# Fitting a nanobody to a DUF2513 domain-containing protein

The site on this DUF2513 domain-containing protein from Peptoclostridium sp. posed a problem of mixed chemistry: its helices and loops placed hydrophobic side chains beside polar and charged groups, which are costly to bury without partners. All structures and outcomes here were computed rather than measured, and real binding may differ.

Target sequence: MELDIKHQVLFAIYSEYQKDIPNMQNVNFKSLDMDSLAFRVALLKLQNEGLIDGLVTCPPGTRLAEKVKALLMEGVMPTREGIEYVERKLEVARDLSGREKLKLVSDKLGRLGYEILKEFVAAQFK

Starting nanobody: QVQLVESGGGLVQPGRSLRLSCAASGYIFGLFAMAWYRQAPGKQRELVASISGSGRTKYADSVKGRFTISRDNGKNTVYLQMNSLKPEDTAVYYCNVKGTSYWGQGTQVTVSS

Predicted structure:
């Protein structure tokens, strides 16, 4: 579960982004069943890596412990690089509609869910 | 465009079983935790069970040992197996993407005694 928190958060943001009217507050530590601090740190990492944007944080130079307390998810969106990363990793054709992309990815993850979970767990507990 | 469609509710005698299903679409089902809630007349909606994307489960104390939540990520469906039903289990049961604004319309379960 926590094996790849950053990717799990990015994929969840991608899922919400593909809806006609996204609500990024639906991407949260409860809906992803993860530790709240781990979720917030993942958001900061994703933005630092240029895969998401719009995360409201403290000014530059603020300590990490304070940054994780003052995060606003409402304006978050994946960047072009973030979308391309997700679609490349999940082998999603770019010309599909958002609904078609969500169905394809959901079906792929459902078909490969046990194998993906085993792989993540095995890598984490070696 | 998230759709959650519950089915499997009905009228049953105490001690019997029912299996609820929730078919989900419009989001990447396998990433998100799913939950069953219920609401009896005159009561607040309460969490019955939840299941993470990886299959970790949690249950309300009132249903532990009797109810089992499960999911099939290949079918985008979450289930609630309800055994040893009691009159106090009578409620409308709702499927929810946990922690979100995405809810089903509900299915009635009535345990008559």
């Amino acid at each position: 579960m926590e094996l790849d928190i950053k990717h799990q958060v990015l994929f969840a943001i991608y899922s919400e982004y593909q809806k006609d009217i996204p609500n990024m507050q639906n991407v949260n530590f409860k809906s992803l069943d993860m530790d709240s601090l781990a979720f917030r740190v993942a958001l900061l990492k994703l933005q630092n890596e240029g895969l998401i944007d719009g995360l409201v944080t403290c000014p530059p130079g603020t300590r990490l412990a304070e940054k994780v307390k003052a995060l606003l998810m409402e304006g978050v969106m994946p960047t072009r690089e973030g979308i391309e990363y997700v679609e490349r990793k999940l082998e999603v054709a770019r010309d599909l509609s958002g609904r078609e992309k969500l169905k394809l990815v959901s079906d792929k993850l459902g078909r490969l869910g046990y194998e993906i979970l085993k792989e993540f767990v095995a890598a984490q507990f070696k | 465009q998230v759709q959650l469609v519950e089915s499997g509710g009905g009228l049953v005698q105490p001690g019997r079983s029912l299996r609820l299903s929730c078919a989900a679409s419009g989001y990447i089902f396998g990433l998100f935790a799913m939950a069953w809630y219920r609401q009896a007349p005159g009561k607040q909606r309460e969490l019955v069970a939840s299941i993470s994307g990886s299959g970790r489960t949690k249950y309300a104390d009132s249903v532990k040992g009797r109810f089992t939540i499960s999911r099939d990520n290949g079918k985008n469906t979450v289930y609630l197996q309800m055994n040893s039903l009691k009159p106090e289990d009578t409620a409308v049961y709702y499927c929810n993407v946990k922690g979100t604004s995405y809810w089903g319309q509900g299915t009635q379960v009535t345990v008559s005694s």

Each candidate made replacements in the best design so far, and these were carried forward only where stated.

## 1. M34E

The binder's Met34, in CDR1, had no steady contact with the target. With M34E, the candidate roughly matched the starting design in predicted binding. Glu34 found no steady partner either, which probably explained why the charge was tolerated.

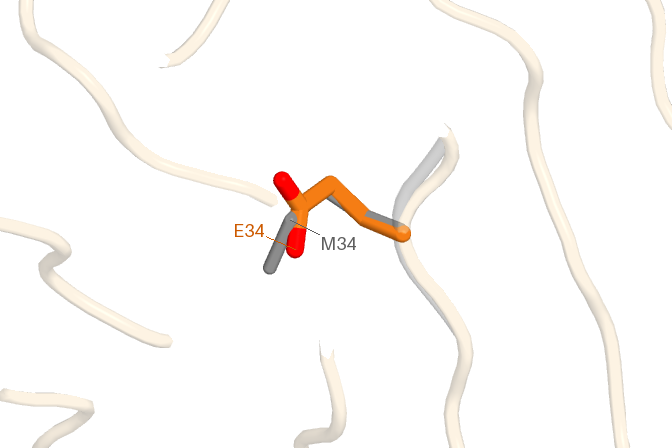
M34E, with the old side chain gray and the new one orange; target residues, blue in close-ups, were too distant to draw here. Each close-up shows one of several predicted models, with close polar atoms joined by dashes; the discussion ignores those that don't recur across predictions.

## 2. A33N

Ala33 in CDR1 shared a backbone-to-backbone hydrogen bond with target Ser31. The A33N variant was predicted to be a far weaker binder than the best design so far. It could not be placed reliably on the target, perhaps because the larger side chain obstructed the close approach of the backbones.

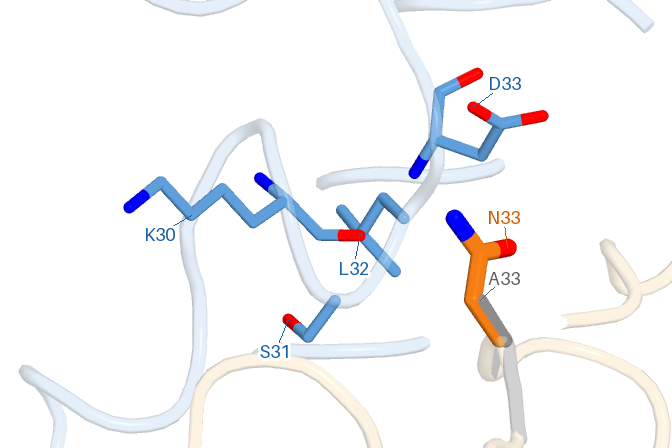
A33N, overlaid on the earlier pose beside target Lys30, Ser31, Leu32 and Asp33.

## 3. S101D/Y102T

In CDR3, Ser101 hydrogen-bonded to target Asn26, while Tyr102 bonded to target Glu16, Lys19 and Asn26 and lay against the latter two. For S101D/Y102T, the modelled interface bound about as well as before. Neither new residue kept a steady contact, suggesting that this polar network contributed little net binding energy.

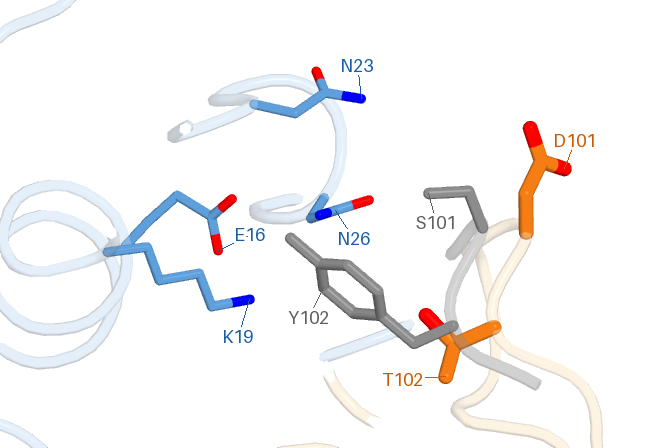
S101D/Y102T with target Glu16, Lys19, Asn23 and Asn26.

## 4. S52Y

Ser52 in CDR2 rested against target Asp33. Introducing S52Y severely compromised the predicted affinity. No convincing binding arrangement emerged, possibly because an aromatic ring could not fit where serine had sat.

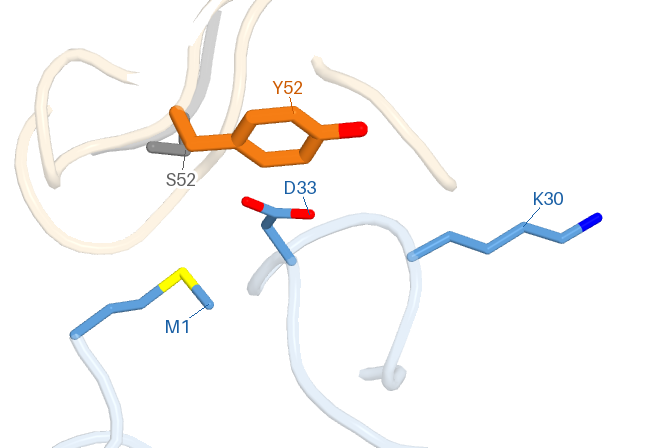
S52Y, superimposed on the earlier pose near target Met1, Lys30 and Asp33.

## 5. G30I

Gly30 in CDR1 made no lasting target contact. In the predictions, G30I outperformed the best design so far, and it was carried forward. Ile30 nestled against target Leu109, Gly113, Tyr114 and Leu117, probably burying hydrophobic surface that glycine could not cover. Binder Leu31 lost its contact with target Leu109, but binder Tyr27 gained a backbone hydrogen bond to target Ser106, and binder Ser54 reached target Tyr114.

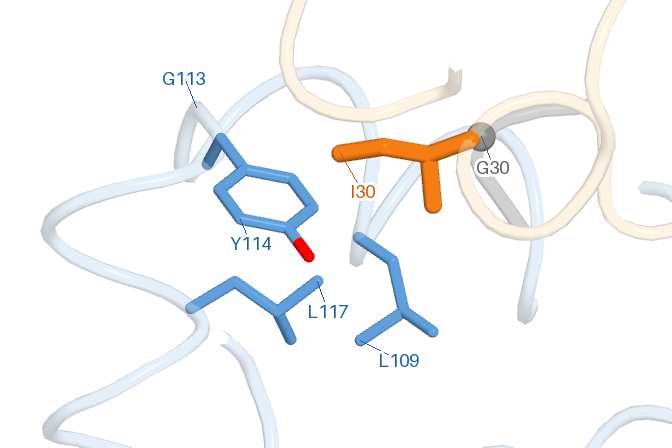
G30I with target Leu109, Gly113, Tyr114 and Leu117.

## 6. Y27K/G99P

Tyr27 in CDR1 and Gly99 in CDR3 made backbone hydrogen bonds to target Ser106 and Asn28, respectively. The Y27K/G99P variant was computed to be a much weaker binder. Its position on the target was uncertain. Proline restricts the backbone and lacks an amide hydrogen, which may have disturbed CDR3, although Lys27 could also have been responsible.

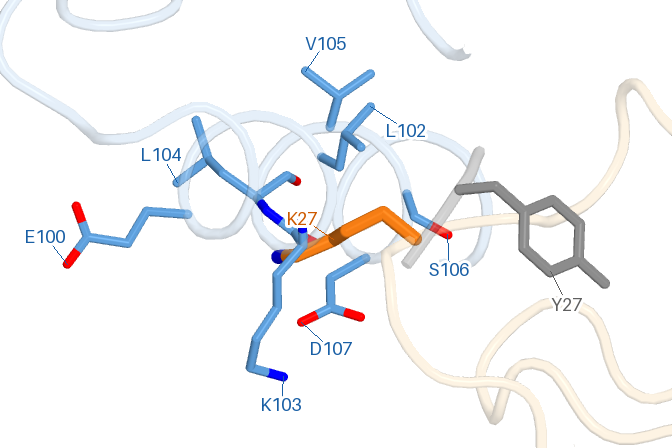
Y27K, overlaid on the earlier pose near target Leu102, Lys103 and Ser106.

## 7. F29N/L31V

In CDR1, the backbones of Phe29 and Leu31 bonded to target Ser106 and Gln8, respectively, and Leu31 leaned on target Phe11. For F29N/L31V, the modelled interface bound far worse. Asn29 had no steady contact, Val31 touched target Ala12 instead, and binder Asn76, Ser101 and Tyr102 lost hydrogen bonds. The smaller side chains may have unseated the loop, but their effects were not separated.

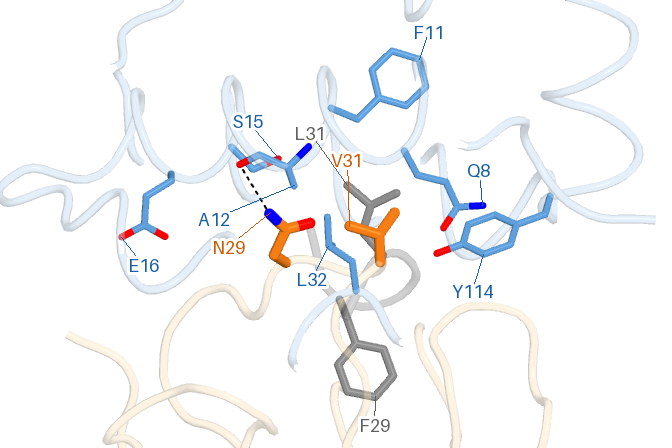
F29N/L31V with target Gln8, Phe11 and Ala12.

## 8. M34E/Y102Q

Binder Met34 still lacked a steady partner, while binder Tyr102 bonded to target Glu16, Lys19 and Asn26. Together, M34E/Y102Q improved the predicted affinity, and both replacements were kept.

Gln102 retained the bonds to target Lys19 and Asn26, and Glu34 made no steady contact. Binder Ser101 lost its bonds to target Asn26, but framework Asn73 and Gly74 engaged target Gly110, and binder Arg56 bonded to the backbone of target Asp33. A shift in seating may thus have helped. The earlier neutral result for M34E pointed toward Y102Q, though that replacement was never tested alone.

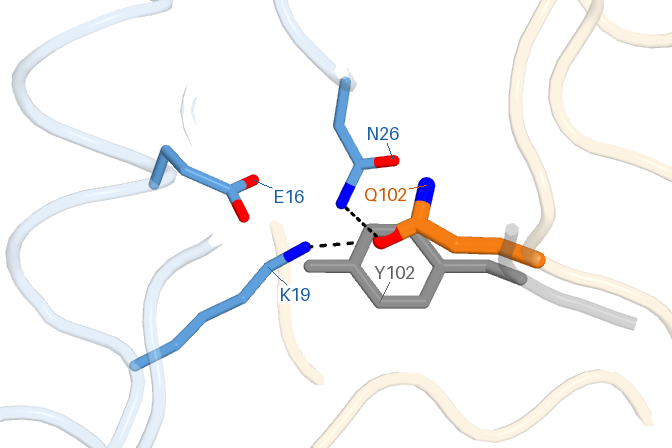
Y102Q with target Glu16, Lys19 and Asn26.

## 9. G26D/G53L

Gly26 in CDR1 grazed target Lys19 and Leu102, and Gly53 in CDR2 just reached target Tyr114. G26D/G53L fell far below the best design so far in predicted binding. Asp26 remained peripheral, while Leu53 pressed against target Gln8 and Leu32. Binder Tyr27 and Ile28 lost their backbone bonds to target Ser106 and Ser15, suggesting that added bulk at either position displaced CDR1.

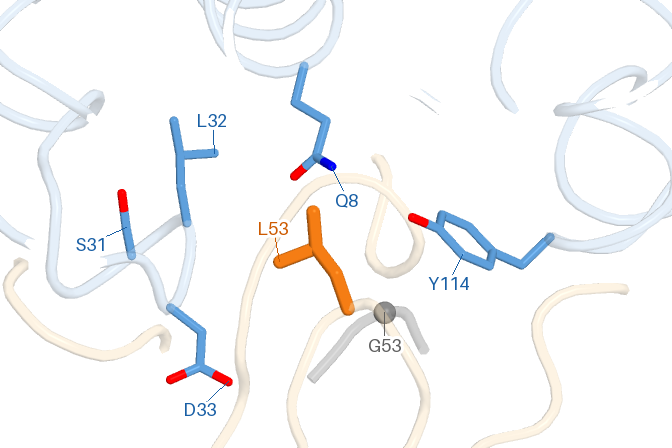
G53L with target Gln8, Leu32 and Tyr114.

## 10. I30L/L31F

Binder Ile30 covered target Leu109, Gly113, Tyr114 and Leu117, while binder Leu31 contacted target Gln8 and Phe11. The I30L/L31F variant was essentially no different in expected binding. Phe31 spanned target Phe11, Leu109 and Leu117, but Leu30 kept only Leu109 and Tyr114, so gains and losses in packing may have cancelled.

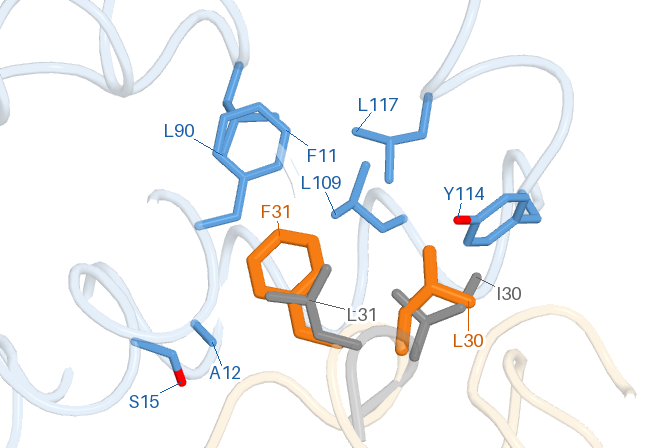
I30L/L31F with target Phe11, Leu109, Tyr114 and Leu117.

## 11. I28L/F32N

In CDR1, Ile28 sat against target Ser15, Leu102 and Val105, and Phe32 against target Ala12, Ser31 and Leu32. For I28L/F32N, the interface was predicted to bind much worse. Leu28 still packed broadly but lost the backbone bond to target Ser15, and Asn32 only brushed target Ser31. Binder Phe29 and Leu31 also lost backbone bonds. Removing the aromatic ring was a plausible cause, although I28L may have contributed.

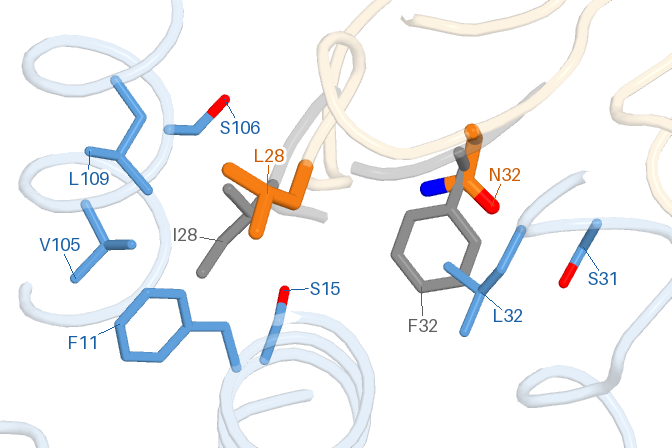
I28L/F32N with target Phe11, Ser15, Ser31, Leu32 and Val105.

## 12. L31E/G99D

Binder Leu31 contacted target Gln8 and Phe11, and binder Gly99 bonded through its backbone to target Asn28. Introducing L31E/G99D sharply reduced the computed affinity. No dependable model of the complex resulted. A carboxylate beside hydrophobic residues, the loss of glycine's flexibility, or both could have been to blame.

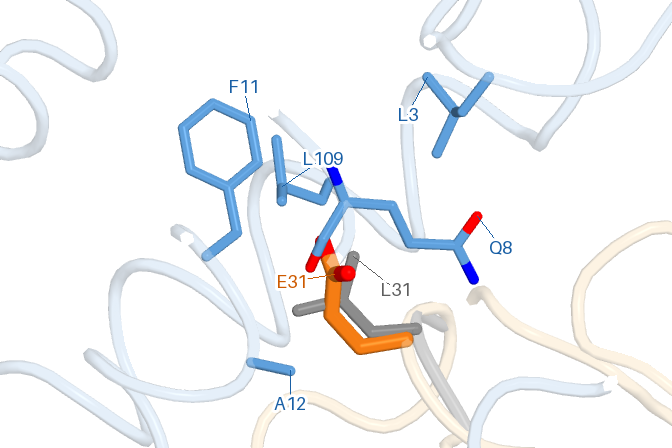
L31E, superimposed on the earlier pose near target Gln8, Phe11 and Leu109.

## 13. A33H/K98A

Ala33 in CDR1 and Lys98 in CDR3 both paired their backbones with that of target Ser31. A33H/K98A was predicted to underperform the best design so far by a wide margin. Its binding orientation was unresolved. Crowding at position 33 would also fit the A33N result, but the loss of lysine remained another explanation.

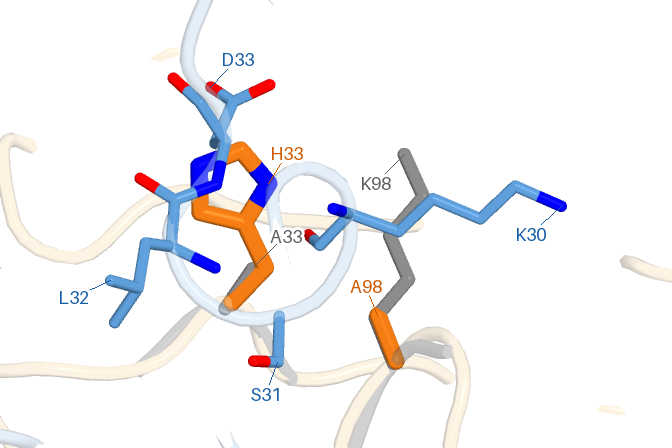
A33H/K98A, overlaid on the earlier pose beside target Lys30, Ser31, Leu32 and Asp33.

## 14. L31F

Binder Leu31 lay against target Phe11, with a backbone bond to target Gln8. The L31F variant was predicted to be a stronger binder and was carried forward. Phe31 bridged target Phe11, Leu109 and Leu117, probably filling the space more fully than leucine. Binder Ile28 and Phe32 gained contacts with target Tyr14 and Ser15, respectively, though some others lapsed, including that of binder Ile30 with target Leu117. The comparison with candidate 10 suggested that I30L had offset this benefit.

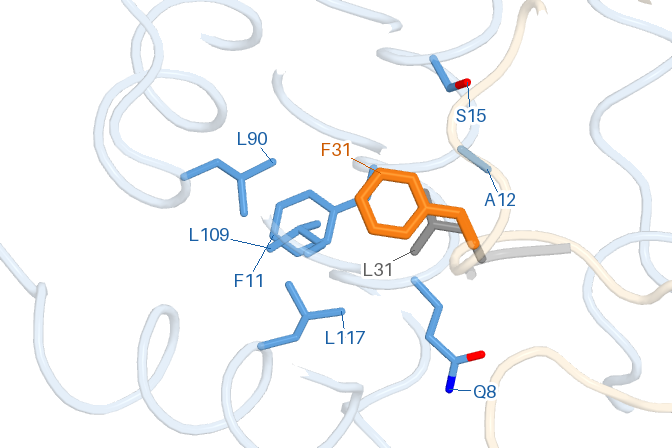
L31F with target Gln8, Phe11, Leu109 and Leu117.

## 15. Q102I

Gln102 in CDR3 hydrogen-bonded to target Lys19 and Asn26. For Q102I, the modelled interface bound much as before. Ile102 merely skimmed those residues, implying, as in candidate 3, that hydrogen bonds here were dispensable.

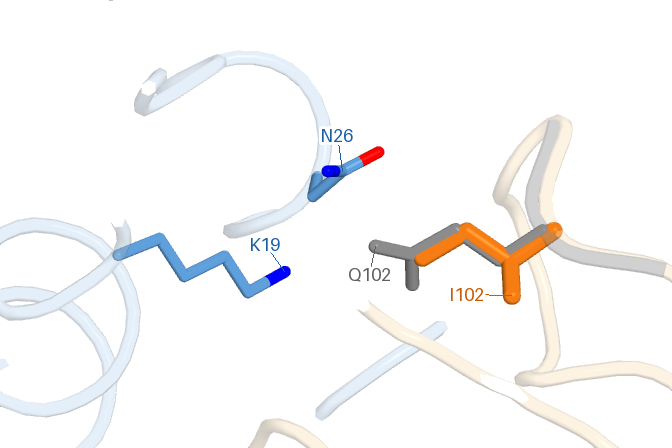
Q102I with target Lys19 and Asn26.

## 16. F31N

Binder Phe31 sat among target Phe11, Leu109 and Leu117. Introducing F31N greatly compromised the expected affinity. The nanobody could no longer be positioned with confidence, probably because a small polar amide was a poor substitute for a ring in these hydrophobic surroundings.

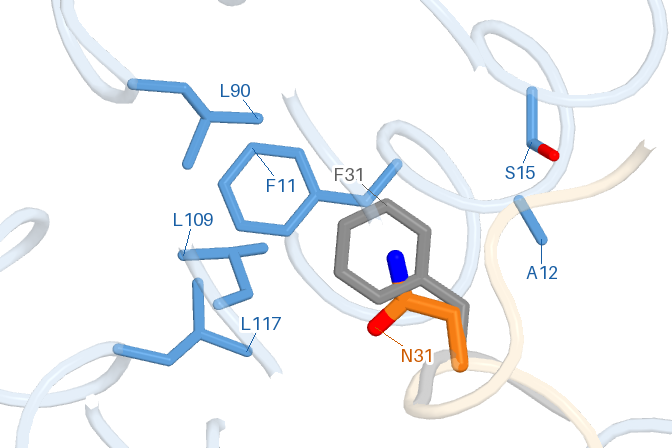
F31N, superimposed on the earlier pose near target Phe11, Leu109 and Leu117.

## 17. F29I

Binder Phe29 bonded to target Ser106 through its backbone. In predicted binding, F29I underperformed the best design so far. Ile29 scarcely reached that serine, and binder Ile28 and Asn76 lost their contacts with it, although binder Tyr27 regained its bond. The ring may have supported the shape of CDR1 from within the nanobody.

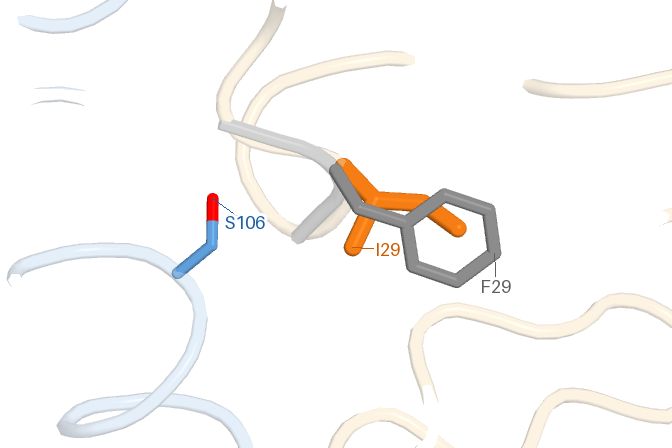
F29I with target Ser106.

## The resulting design and the target's preferences

The best design overall was candidate 14, carrying G30I/L31F/M34E/Y102Q. It was predicted to bind far better than the starting nanobody, with a confidently modelled interface.

Final sequence: QVQLVESGGGLVQPGRSLRLSCAASGYIFIFFAEAWYRQAPGKQRELVASISGSGRTKYADSVKGRFTISRDNGKNTVYLQMNSLKPEDTAVYYCNVKGTSQWGQGTQVTVSS

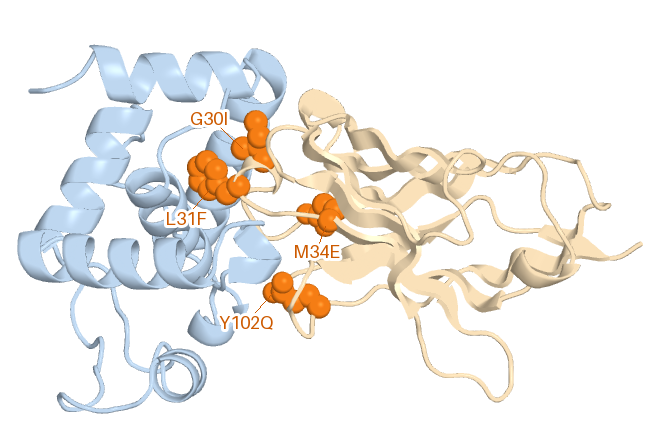
The whole final complex, with the target pale blue, the binder pale orange and side chains that differ from the start as orange spheres.

The predictions favored a hydrophobic CDR1 at the heart of the interface: isoleucine at binder position 30 against target Leu109 and Tyr114, and phenylalanine at 31 against target Phe11, Leu109 and Leu117. Binder Ile28 and Phe32 extended this packing, though they were only replaced together, and phenylalanine was preferred to isoleucine at 29.

Around this core, the backbones of binder Ala33 and Lys98 paired with target Ser31, and that of binder Gly99 bonded to target Asn28. Binder Arg56 and Lys58 formed salt bridges with target Asp33, whose value went untested. Binder positions 34 and 102 tolerated varied chemistry, with glutamate and glutamine favored as a pair.

The predictions argued against a small polar side chain at binder position 31 and against added bulk at 33 or 52. Less certainly, because the evidence came from paired replacements, they also favored keeping the binder's glycines at 26, 53 and 99.